Side-chain swaps in an antibody Fv against Migration and invasion enhancer 1

The target was Migration and invasion enhancer 1 from Culicidae: MENIVKNENINVTPQTRVEIEYCNICNSKPQCLELATIIRERIPDAEVVCRSGRRGSFEVQINDTLVHSKLSSLAFPDYEQVVENVRNAKEGRPVQTVAQQPITECVVQ

The starting Fv, numbered sequentially along each chain, was: VH: QVQLVQSGAEVKKPGASVKVSCKASGYTFTDHYMHWVRQAPGQGLEWMGYIIALFGEIKYNEKFKGKATMTSDTSASTAYMELSSLRSDDTAVYYCARSKYIRPTAFNYWGQGTTVTVSS VL: DIVMTQSPSTLSASVGDRVTITCKASQSIDDGLAWYQQKPGKAPKLLISDATKLRSGVPSRFSGSGSGTEFTLTISSLQPDDFATYFCQQELNNIFTFGQGTKLEIK

In silico complex, binder last:
Amino acid sequence: MENIVKNENINVTPQTRVEIEYCNICNSKPQCLELATIIRERIPDAEVVCRSGRRGSFEVQINDTLVHSKLSSLAFPDYEQVVENVRNAKEGRPVQTVAQQPITECVVQ
Amino acid sequence: QVQLVQSGAEVKKPGASVKVSCKASGYTFTDHYMHWVRQAPGQGLEWMGYIIALFGEIKYNEKFKGKATMTSDTSASTAYMELSSLRSDDTAVYYCARSKYIRPTAFNYWGQGTTVTVSS
Amino acid sequence: DIVMTQSPSTLSASVGDRVTITCKASQSIDDGLAWYQQKPGKAPKLLISDATKLRSGVPSRFSGSGSGTEFTLTISSLQPDDFATYFCQQELNNIFTFGQGTKLEIK
Repeated sequence: MENIVKNENINVTPQTRVEIEYCNICNSKPQCLELATIIRERIPDAEVVCRSGRRGSFEVQINDTLVHSKLSSLAFPDYEQVVENVRNAKEGRPVQTVAQQPITECVVQ
Repeated sequence: QVQLVQSGAEVKKPGASVKVSCKASGYTFTDHYMHWVRQAPGQGLEWMGYIIALFGEIKYNEKFKGKATMTSDTSASTAYMELSSLRSDDTAVYYCARSKYIRPTAFNYWGQGTTVTVSS
Repeated sequence: DIVMTQSPSTLSASVGDRVTITCKASQSIDDGLAWYQQKPGKAPKLLISDATKLRSGVPSRFSGSGSGTEFTLTISSLQPDDFATYFCQQELNNIFTFGQGTKLEIK
């Protein structure tokens, strides 16, 4: 690799890992798949995993940093802010807790 | 730099109690699981339970219910484990260890261990 | 309760040997398995997570394989620094269990 590789371009960008835990009993898998699709389309080299987990969950973790917790906030995340955090992580910038979607739907899913 | 620093060695008599501390630094304390793991002399590792401050959630290995009490102080980024009614077979090294919030399978950081010796 | 059975309990080997340690779970744990190395007087050190994912900074001679109920840690060419005790550990539904350990001794 030439001089242009001096700080991250050495053949490989770091793999950005996104883990999303959803509630299967709540039928939240479609929301996980939707978010995963958006992330993969916008940031194709991100590794995105949807995993069934705790009741009431929709938890988003980027490179081991928690950016959203439905178990804590009682709301789904703002998808665009999740995507921006994935982009930040890929580019070596800090990730931050995302804004919540308004709770306008029944919480009993 | 993630770091877990435990309190020093303790020597106790049977029937006493002991409280071990684990101070965390280099990450958001509340958003990760803190586990306690026991290792008796010459023996393997035993998972004792975890605490995660985000929800105040505590889970004990059934073997240690009633023996161990786990707490935390989020303002100090410190987890505690208290052992009550100590017996000689509670003699062991006690580790704290961290796992991530989603897929907490692996303990990626460990404290240095705290030796608790219970002798009559 | 999931029982993790590790074999062998003790393994004698020489520098340069290929070494294999096996862990069996009493029921399927998918890929919820980690491997640790522990040297005397020291805390365990994570080598492998999710059955096969090598932790950053761990030498590439270490590898993990398996899923479900049977898992293997392999050291492709044993080095002097590798003589230690190795533990597998499972997680399912936030319950954690260690195997009993394998002591790897120099021959």

All structures were computed, and the effect of each swap was inferred from the predicted interface rather than measured.

The first mutant, heavy F55L/K100E, was predicted to keep about the affinity of the starting Fv, which remained the reference. Heavy Phe55 in CDR-H2 had rested against target Leu71. Leucine touched both Leu71 and Ser72, and neighbouring heavy Leu54 also reached target Ser72. In CDR-H3, heavy Lys100 had formed salt bridges with target Glu19 and Asp64, whereas glutamate found no steady partner, and heavy Ile102 lost its backbone hydrogen bond to target Gln61. A gain in one loop may have offset a loss in the other.

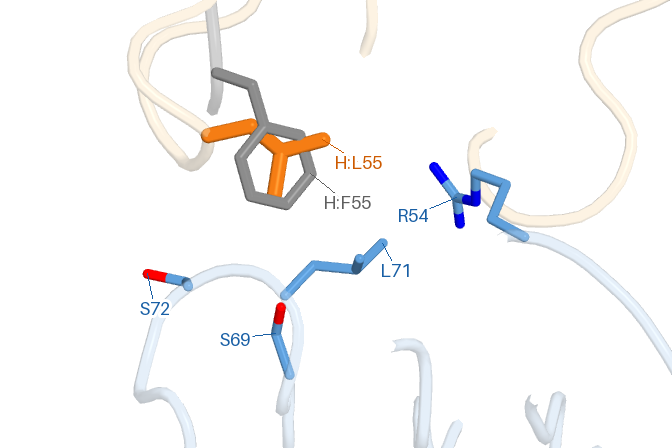
Heavy F55L is shown with the old side chain in gray, the new one in orange, and target Arg54, Ser69, Leu71 and Ser72 in blue. Only one of the repeated predictions is pictured each time, with dashes for its possible hydrogen bonds; the text counts only contacts that most of the models share.

Heavy D31I with light D31H was modelled as strongly affinity-reducing. Heavy Asp31 in CDR-H1 had lain against target Leu66, and light Asp31 in CDR-L1 had formed a salt bridge with target Arg51. The mutant could not be placed reliably on the target. Losing the charge pair was a plausible cost, but either swap could have been responsible.

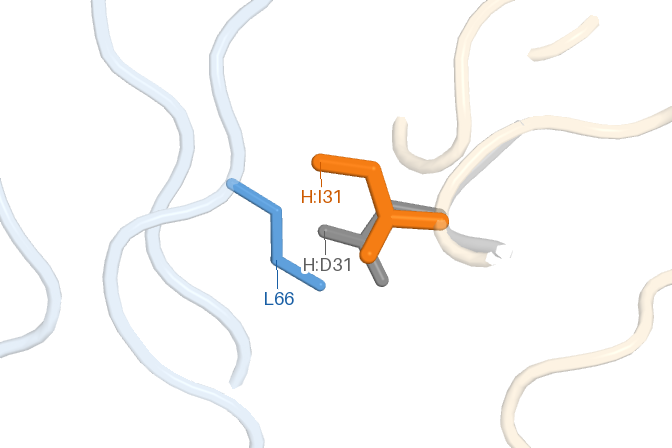
Heavy D31I is shown beside target Leu66, with the mutant laid onto the reference pose.

Should the binder carry heavy Y101F and light D31S, the prediction ran, its affinity would fall. Heavy Tyr101 in CDR-H3 had nestled against target Arg54, Glu59 and Leu66, hydrogen bonding to the first two. Phenylalanine kept the ring without its hydroxyl, while serine removed the charge facing target Arg51. No dependable pose emerged, and either polar loss might have mattered.

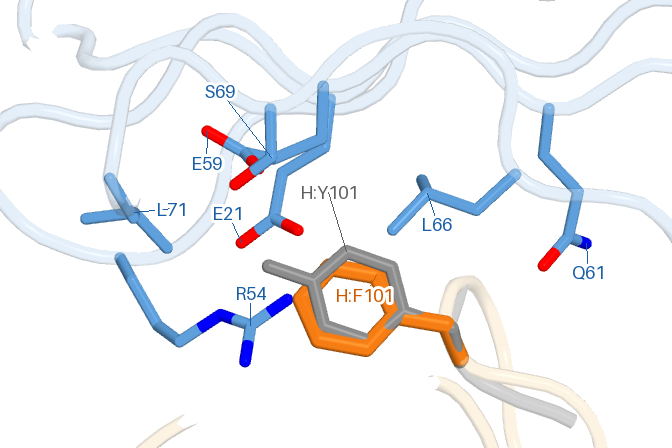
Heavy Y101F is shown among target Arg54, Glu59, Gln61 and Leu66.

The heavy K100G mutant was expected to bind far less tightly than the reference. Besides its salt bridges, the lysine had packed against target Gln61 and Asp64. The new pose was uncertain, but glycine offered neither charge nor packing surface and may also have loosened CDR-H3.

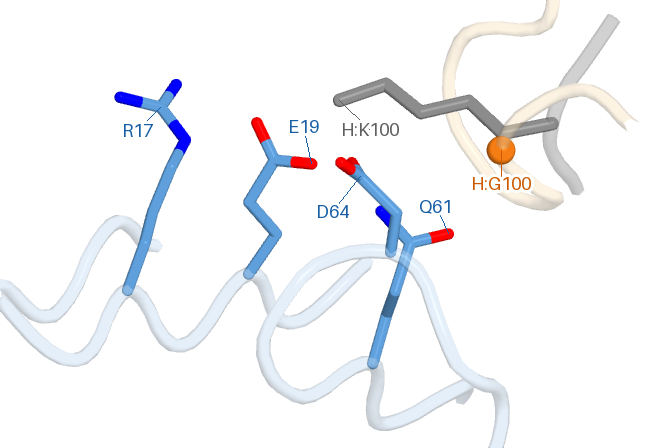
Heavy K100G is shown with target Arg17, Glu19, Gln61 and Asp64.

The heavy I102N mutant suffered a large loss of predicted affinity. Heavy Ile102 had lain across the target's strands, touching Glu19, Glu21, Glu59, Val60 and Gln61. Although mostly polar, these residues have carbon-rich stems that can cradle an aliphatic side chain. Asparagine probably suited that surface poorly, though its own contacts could not be established.

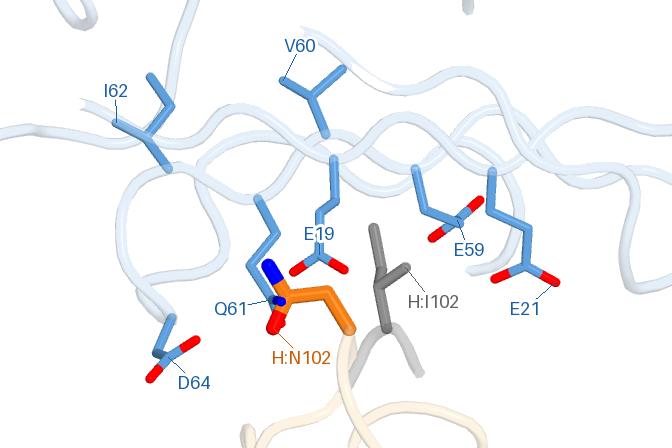
Heavy I102N is laid onto the reference pose near target Glu19, Glu21, Glu59, Val60 and Gln61.

The prediction for heavy Y33F with light D31Y read as affinity-reducing. Heavy Tyr33 in CDR-H1 had hydrogen bonded to target Arg54, which a phenylalanine side chain cannot do, and light Tyr31 had no charge to offer target Arg51. The complex was left ill defined. Every replacement of light Asp31 had fared badly, but always alongside another swap, so its own share stayed unknown.

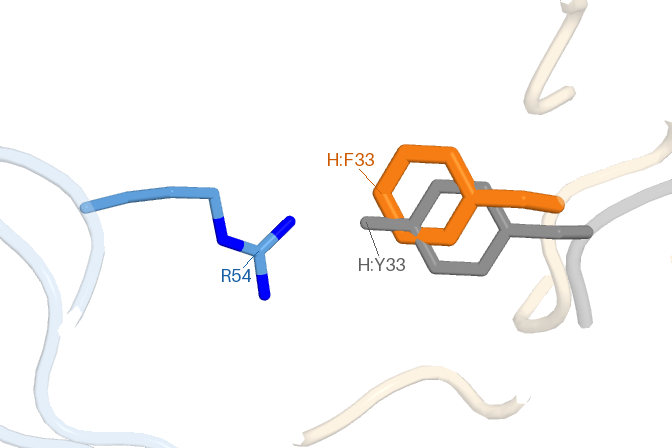
Heavy Y33F is shown next to target Arg54.

With heavy K100L in the binder, affinity was expected to fall. Leucine offered hydrocarbon bulk but nothing to pair with target Glu19 and Asp64, and it gave no trustworthy pose. The drop was smaller than with glycine, suggesting that both the body and the charge of the lysine contributed.

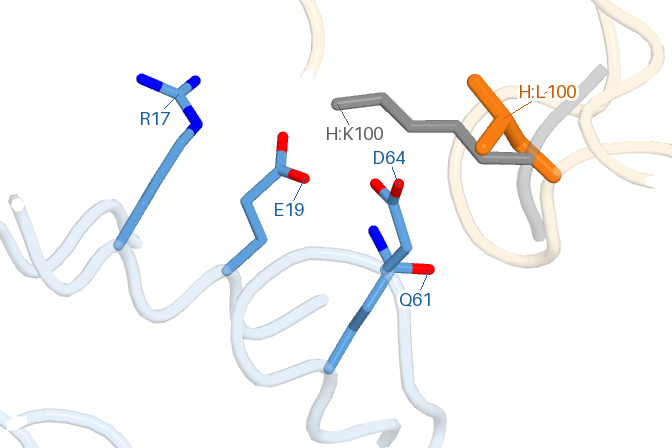
Heavy K100L is shown with target Arg17, Glu19, Gln61 and Asp64.

The heavy R103E mutant was predicted to bind much more weakly than the reference. Heavy Arg103 in CDR-H3 had formed a salt bridge with target Glu19 while leaning on target Arg51, despite their like charges. Glutamate might have seemed a better partner for that arginine, yet no settled pose resulted. Repulsion from target Glu19 and the loss of arginine's broad packing surface were possible reasons.

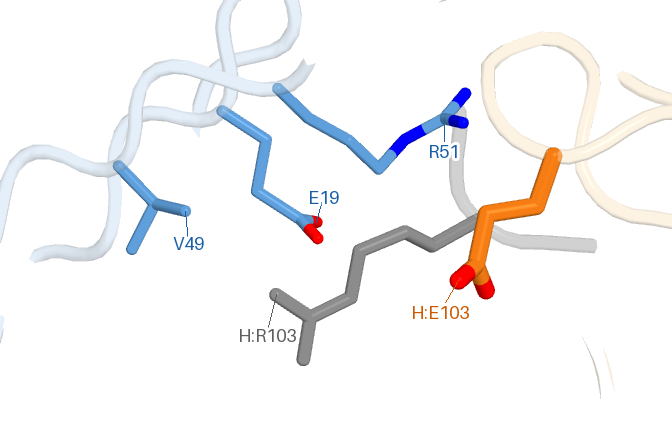
Heavy R103E is shown near target Glu19, Val49 and Arg51.

The mutant with heavy F55L alone gained predicted affinity and became the reference. Heavy Leu55 again touched target Leu71 and Ser72, and heavy Leu54 reached target Ser72. Heavy Tyr101 added a hydrogen bond to target Ser69, although heavy Ile102 lost its backbone bond to target Gln61. The smaller side chain apparently let CDR-H2 settle against this target loop. By comparison, heavy K100E seemed to have cancelled this benefit in the first mutant.

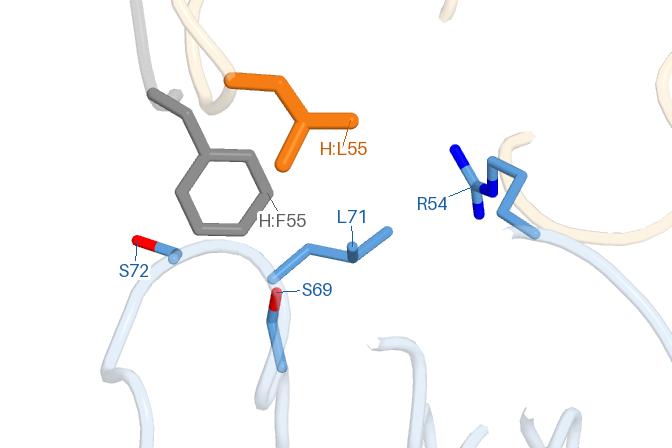
Heavy F55L is shown with target Arg54, Ser69, Leu71 and Ser72.

Heavy K100R was computed to be affinity-neutral and was not kept. In the new reference, heavy Lys100 had a salt bridge to target Glu19, and arginine simply reproduced it. Either long, positive side chain appeared to serve in this setting.

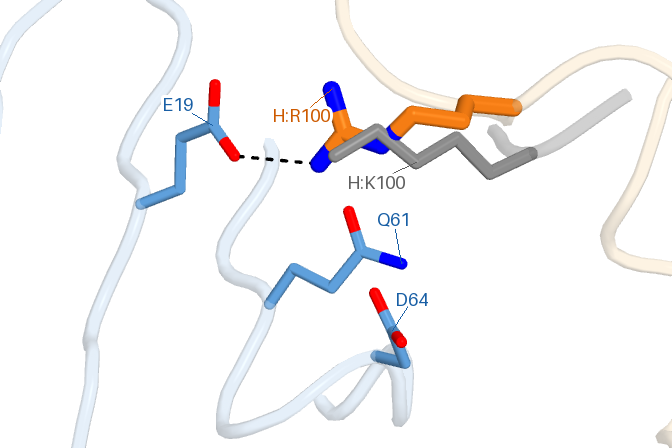
Heavy K100R is shown with target Glu19, Gln61 and Asp64.

If the binder carried heavy Y101D/I102K, its affinity was predicted to fall sharply. Heavy Tyr101 had packed against target Arg54, Glu59 and Leu66 and hydrogen bonded to Glu59 and Ser69, while heavy Ile102 covered the adjacent strands. The mutant had no convincing pose. Charges that looked complementary to the target's arginine and glutamates seemed a poor substitute for ring and aliphatic packing.

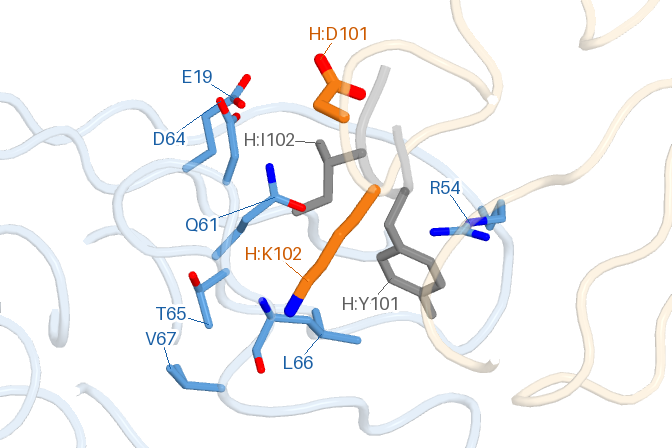
Heavy Y101D/I102K is laid onto the reference pose near target Glu19, Arg54, Gln61, Asp64 and Leu66.

The heavy L54I mutant was expected to bind about as well as the reference, which stayed in place. Where leucine had packed against target Ser72, isoleucine made a backbone hydrogen bond to it. Moving the side chain's branch point apparently traded one contact for another of similar worth.

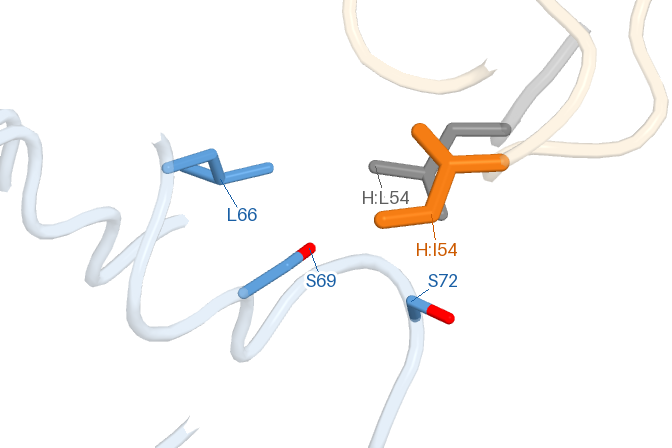
Heavy L54I is shown near target Leu66, Ser69 and Ser72.

The mutant combining heavy K100R with light K53R gained modelled affinity, and both swaps joined heavy F55L in the reference. Heavy Arg100 now formed salt bridges with target Asp64 as well as Glu19, and heavy Ile102 recovered its backbone bond to target Gln61. Light Arg53 in CDR-L2 sat near the like charge of target Arg17, just as the lysine had. Since heavy K100R alone had been neutral, the light swap seemed to matter, by itself or in combination, though its own contacts did not explain why.

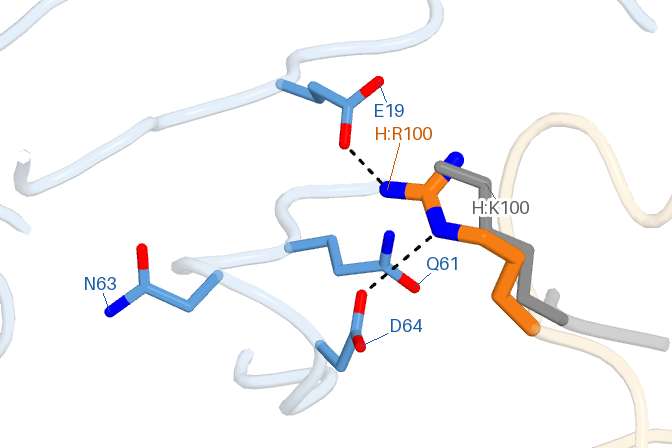
Heavy K100R is shown with target Glu19, Gln61, Asn63 and Asp64.

Heavy R100S/Y101K was predicted to be severely affinity-reducing. Serine was too short to span target Glu19 and Asp64 and had no charge to pair with them. Lysine removed the ring that had rested on target Arg54, Glu59 and Leu66, and may have been repelled by that arginine. The pose was unresolved, and the two effects could not be separated.

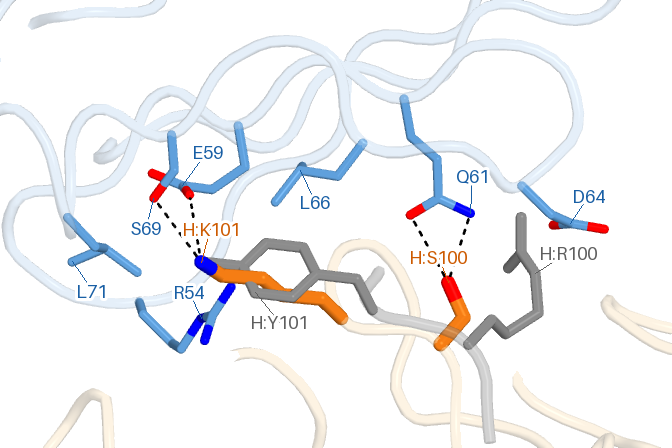
Heavy R100S/Y101K is shown among target Arg54, Glu59, Gln61, Asp64 and Leu66.

With heavy I52L/T105V in the binder, affinity was expected to rise greatly, and this mutant became the reference. Neither heavy Ile52 in CDR-H2 nor heavy Thr105 in CDR-H3 had made steady contact with the target. Afterwards, heavy Leu52 only grazed target Arg54, and heavy Val105 still had no lasting contact. Elsewhere, heavy Arg100 gained a hydrogen bond to the backbone of target Asn63 and packing against Asp64, while light Arg53 came to rest on target Arg17. The swapped residues' own contacts did not account for so large a gain, and one or both may have acted by adjusting loop shape.

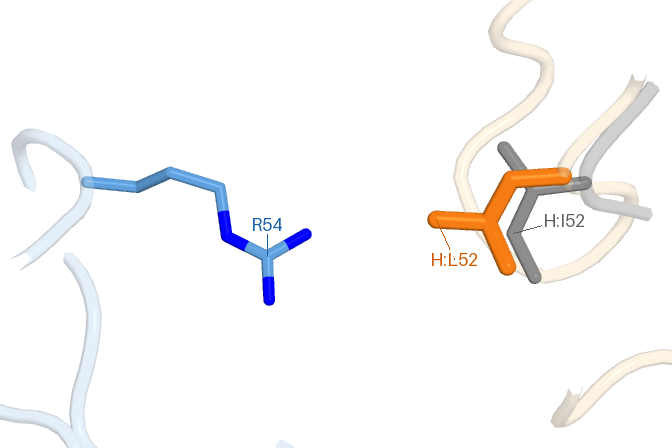
Heavy I52L is shown beside target Arg54.

The heavy R100N/I102L mutant was predicted to bind less tightly than the reference. Heavy Asn100 made a hydrogen bond to target Asp64 in place of arginine's salt bridges and packing. Heavy Leu102 still touched target Glu19, Glu21 and Gln61, but lost contact with Glu59 and the backbone bond to Gln61. Heavy Tyr101 gained a hydrogen bond to target Arg54 while losing its own backbone bond to target Gln61, and light Arg53 no longer packed against target Arg17. Lost charge, altered branching or both could have been to blame.

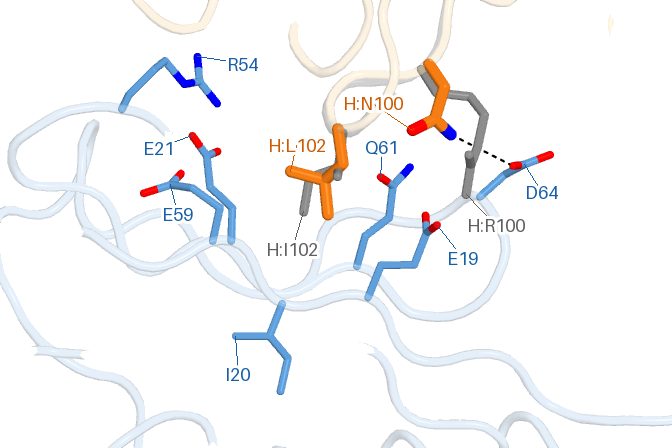
Heavy R100N/I102L is shown with target Glu19, Glu21, Glu59, Gln61 and Asp64.

The heavy I102N mutant, made this time from the current reference, lost a great deal of predicted affinity. Asparagine kept the backbone hydrogen bond and the packing at target Gln61, but gave up contact with target Glu19, Glu21 and Glu59. Heavy Arg100 also lost its bond to the backbone of target Asn63. This suggested that the backbone bond at heavy position 102 was not enough without a nonpolar side chain spread over the strands.

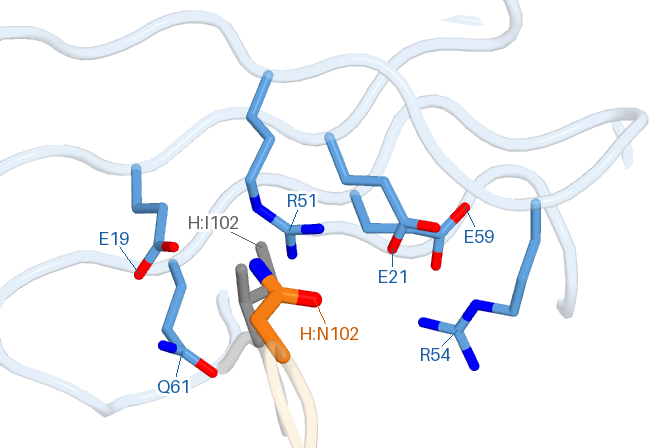
Heavy I102N is shown among target Glu19, Glu21, Glu59 and Gln61.

The best design overall, predicted to bind far better than the starting Fv and with a confidently modelled interface, carried heavy I52L/F55L/K100R/T105V and light K53R: VH: QVQLVQSGAEVKKPGASVKVSCKASGYTFTDHYMHWVRQAPGQGLEWMGYILALLGEIKYNEKFKGKATMTSDTSASTAYMELSSLRSDDTAVYYCARSRYIRPVAFNYWGQGTTVTVSS VL: DIVMTQSPSTLSASVGDRVTITCKASQSIDDGLAWYQQKPGKAPKLLISDATRLRSGVPSRFSGSGSGTEFTLTISSLQPDDFATYFCQQELNNIFTFGQGTKLEIK

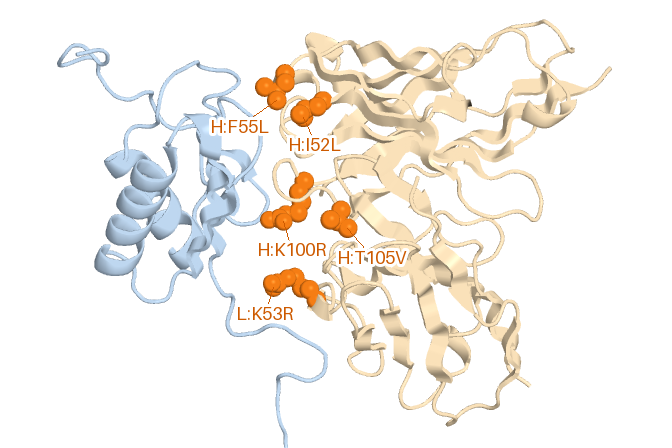
The whole final complex is shown with the target in pale blue, the binder in pale orange and the side chains that differ from the start as orange spheres.

Taken together, the predictions favored a binder anchored by CDR-H3 on the target's strands. Heavy position 100 called for a long, positive side chain to pair with target Glu19 and Asp64, with arginine ahead of lysine when accompanied by light Arg53. Tyrosine suited heavy position 101, against target Arg54, Glu59 and Leu66, although it was never swapped alone. Isoleucine suited heavy position 102, across the target's glutamates, and both residues made backbone bonds to target Gln61. Heavy Arg103 was much preferred to glutamate, even beside target Arg51.

Around that core, the predictions favored leucine over phenylalanine at heavy position 55, facing target Leu71 and Ser72, and accepted leucine or isoleucine at heavy position 54. They also favored heavy Leu52 and Val105 as a pair, despite little direct contact. The best design retained heavy Tyr33 bonded to target Arg54 and heavy Asp31 against target Leu66, while light Ser60 in the framework hydrogen bonded to the backbone of target Glu8. The changes to avoid were removing the positive charge at heavy position 100, reversing it at 103, placing a polar residue at 102 and, less certainly, replacing heavy Tyr101 or light Asp31. Although this target surface was rich in charges, the predictions favored covering its middle with aromatic and aliphatic side chains and pairing charges alongside them.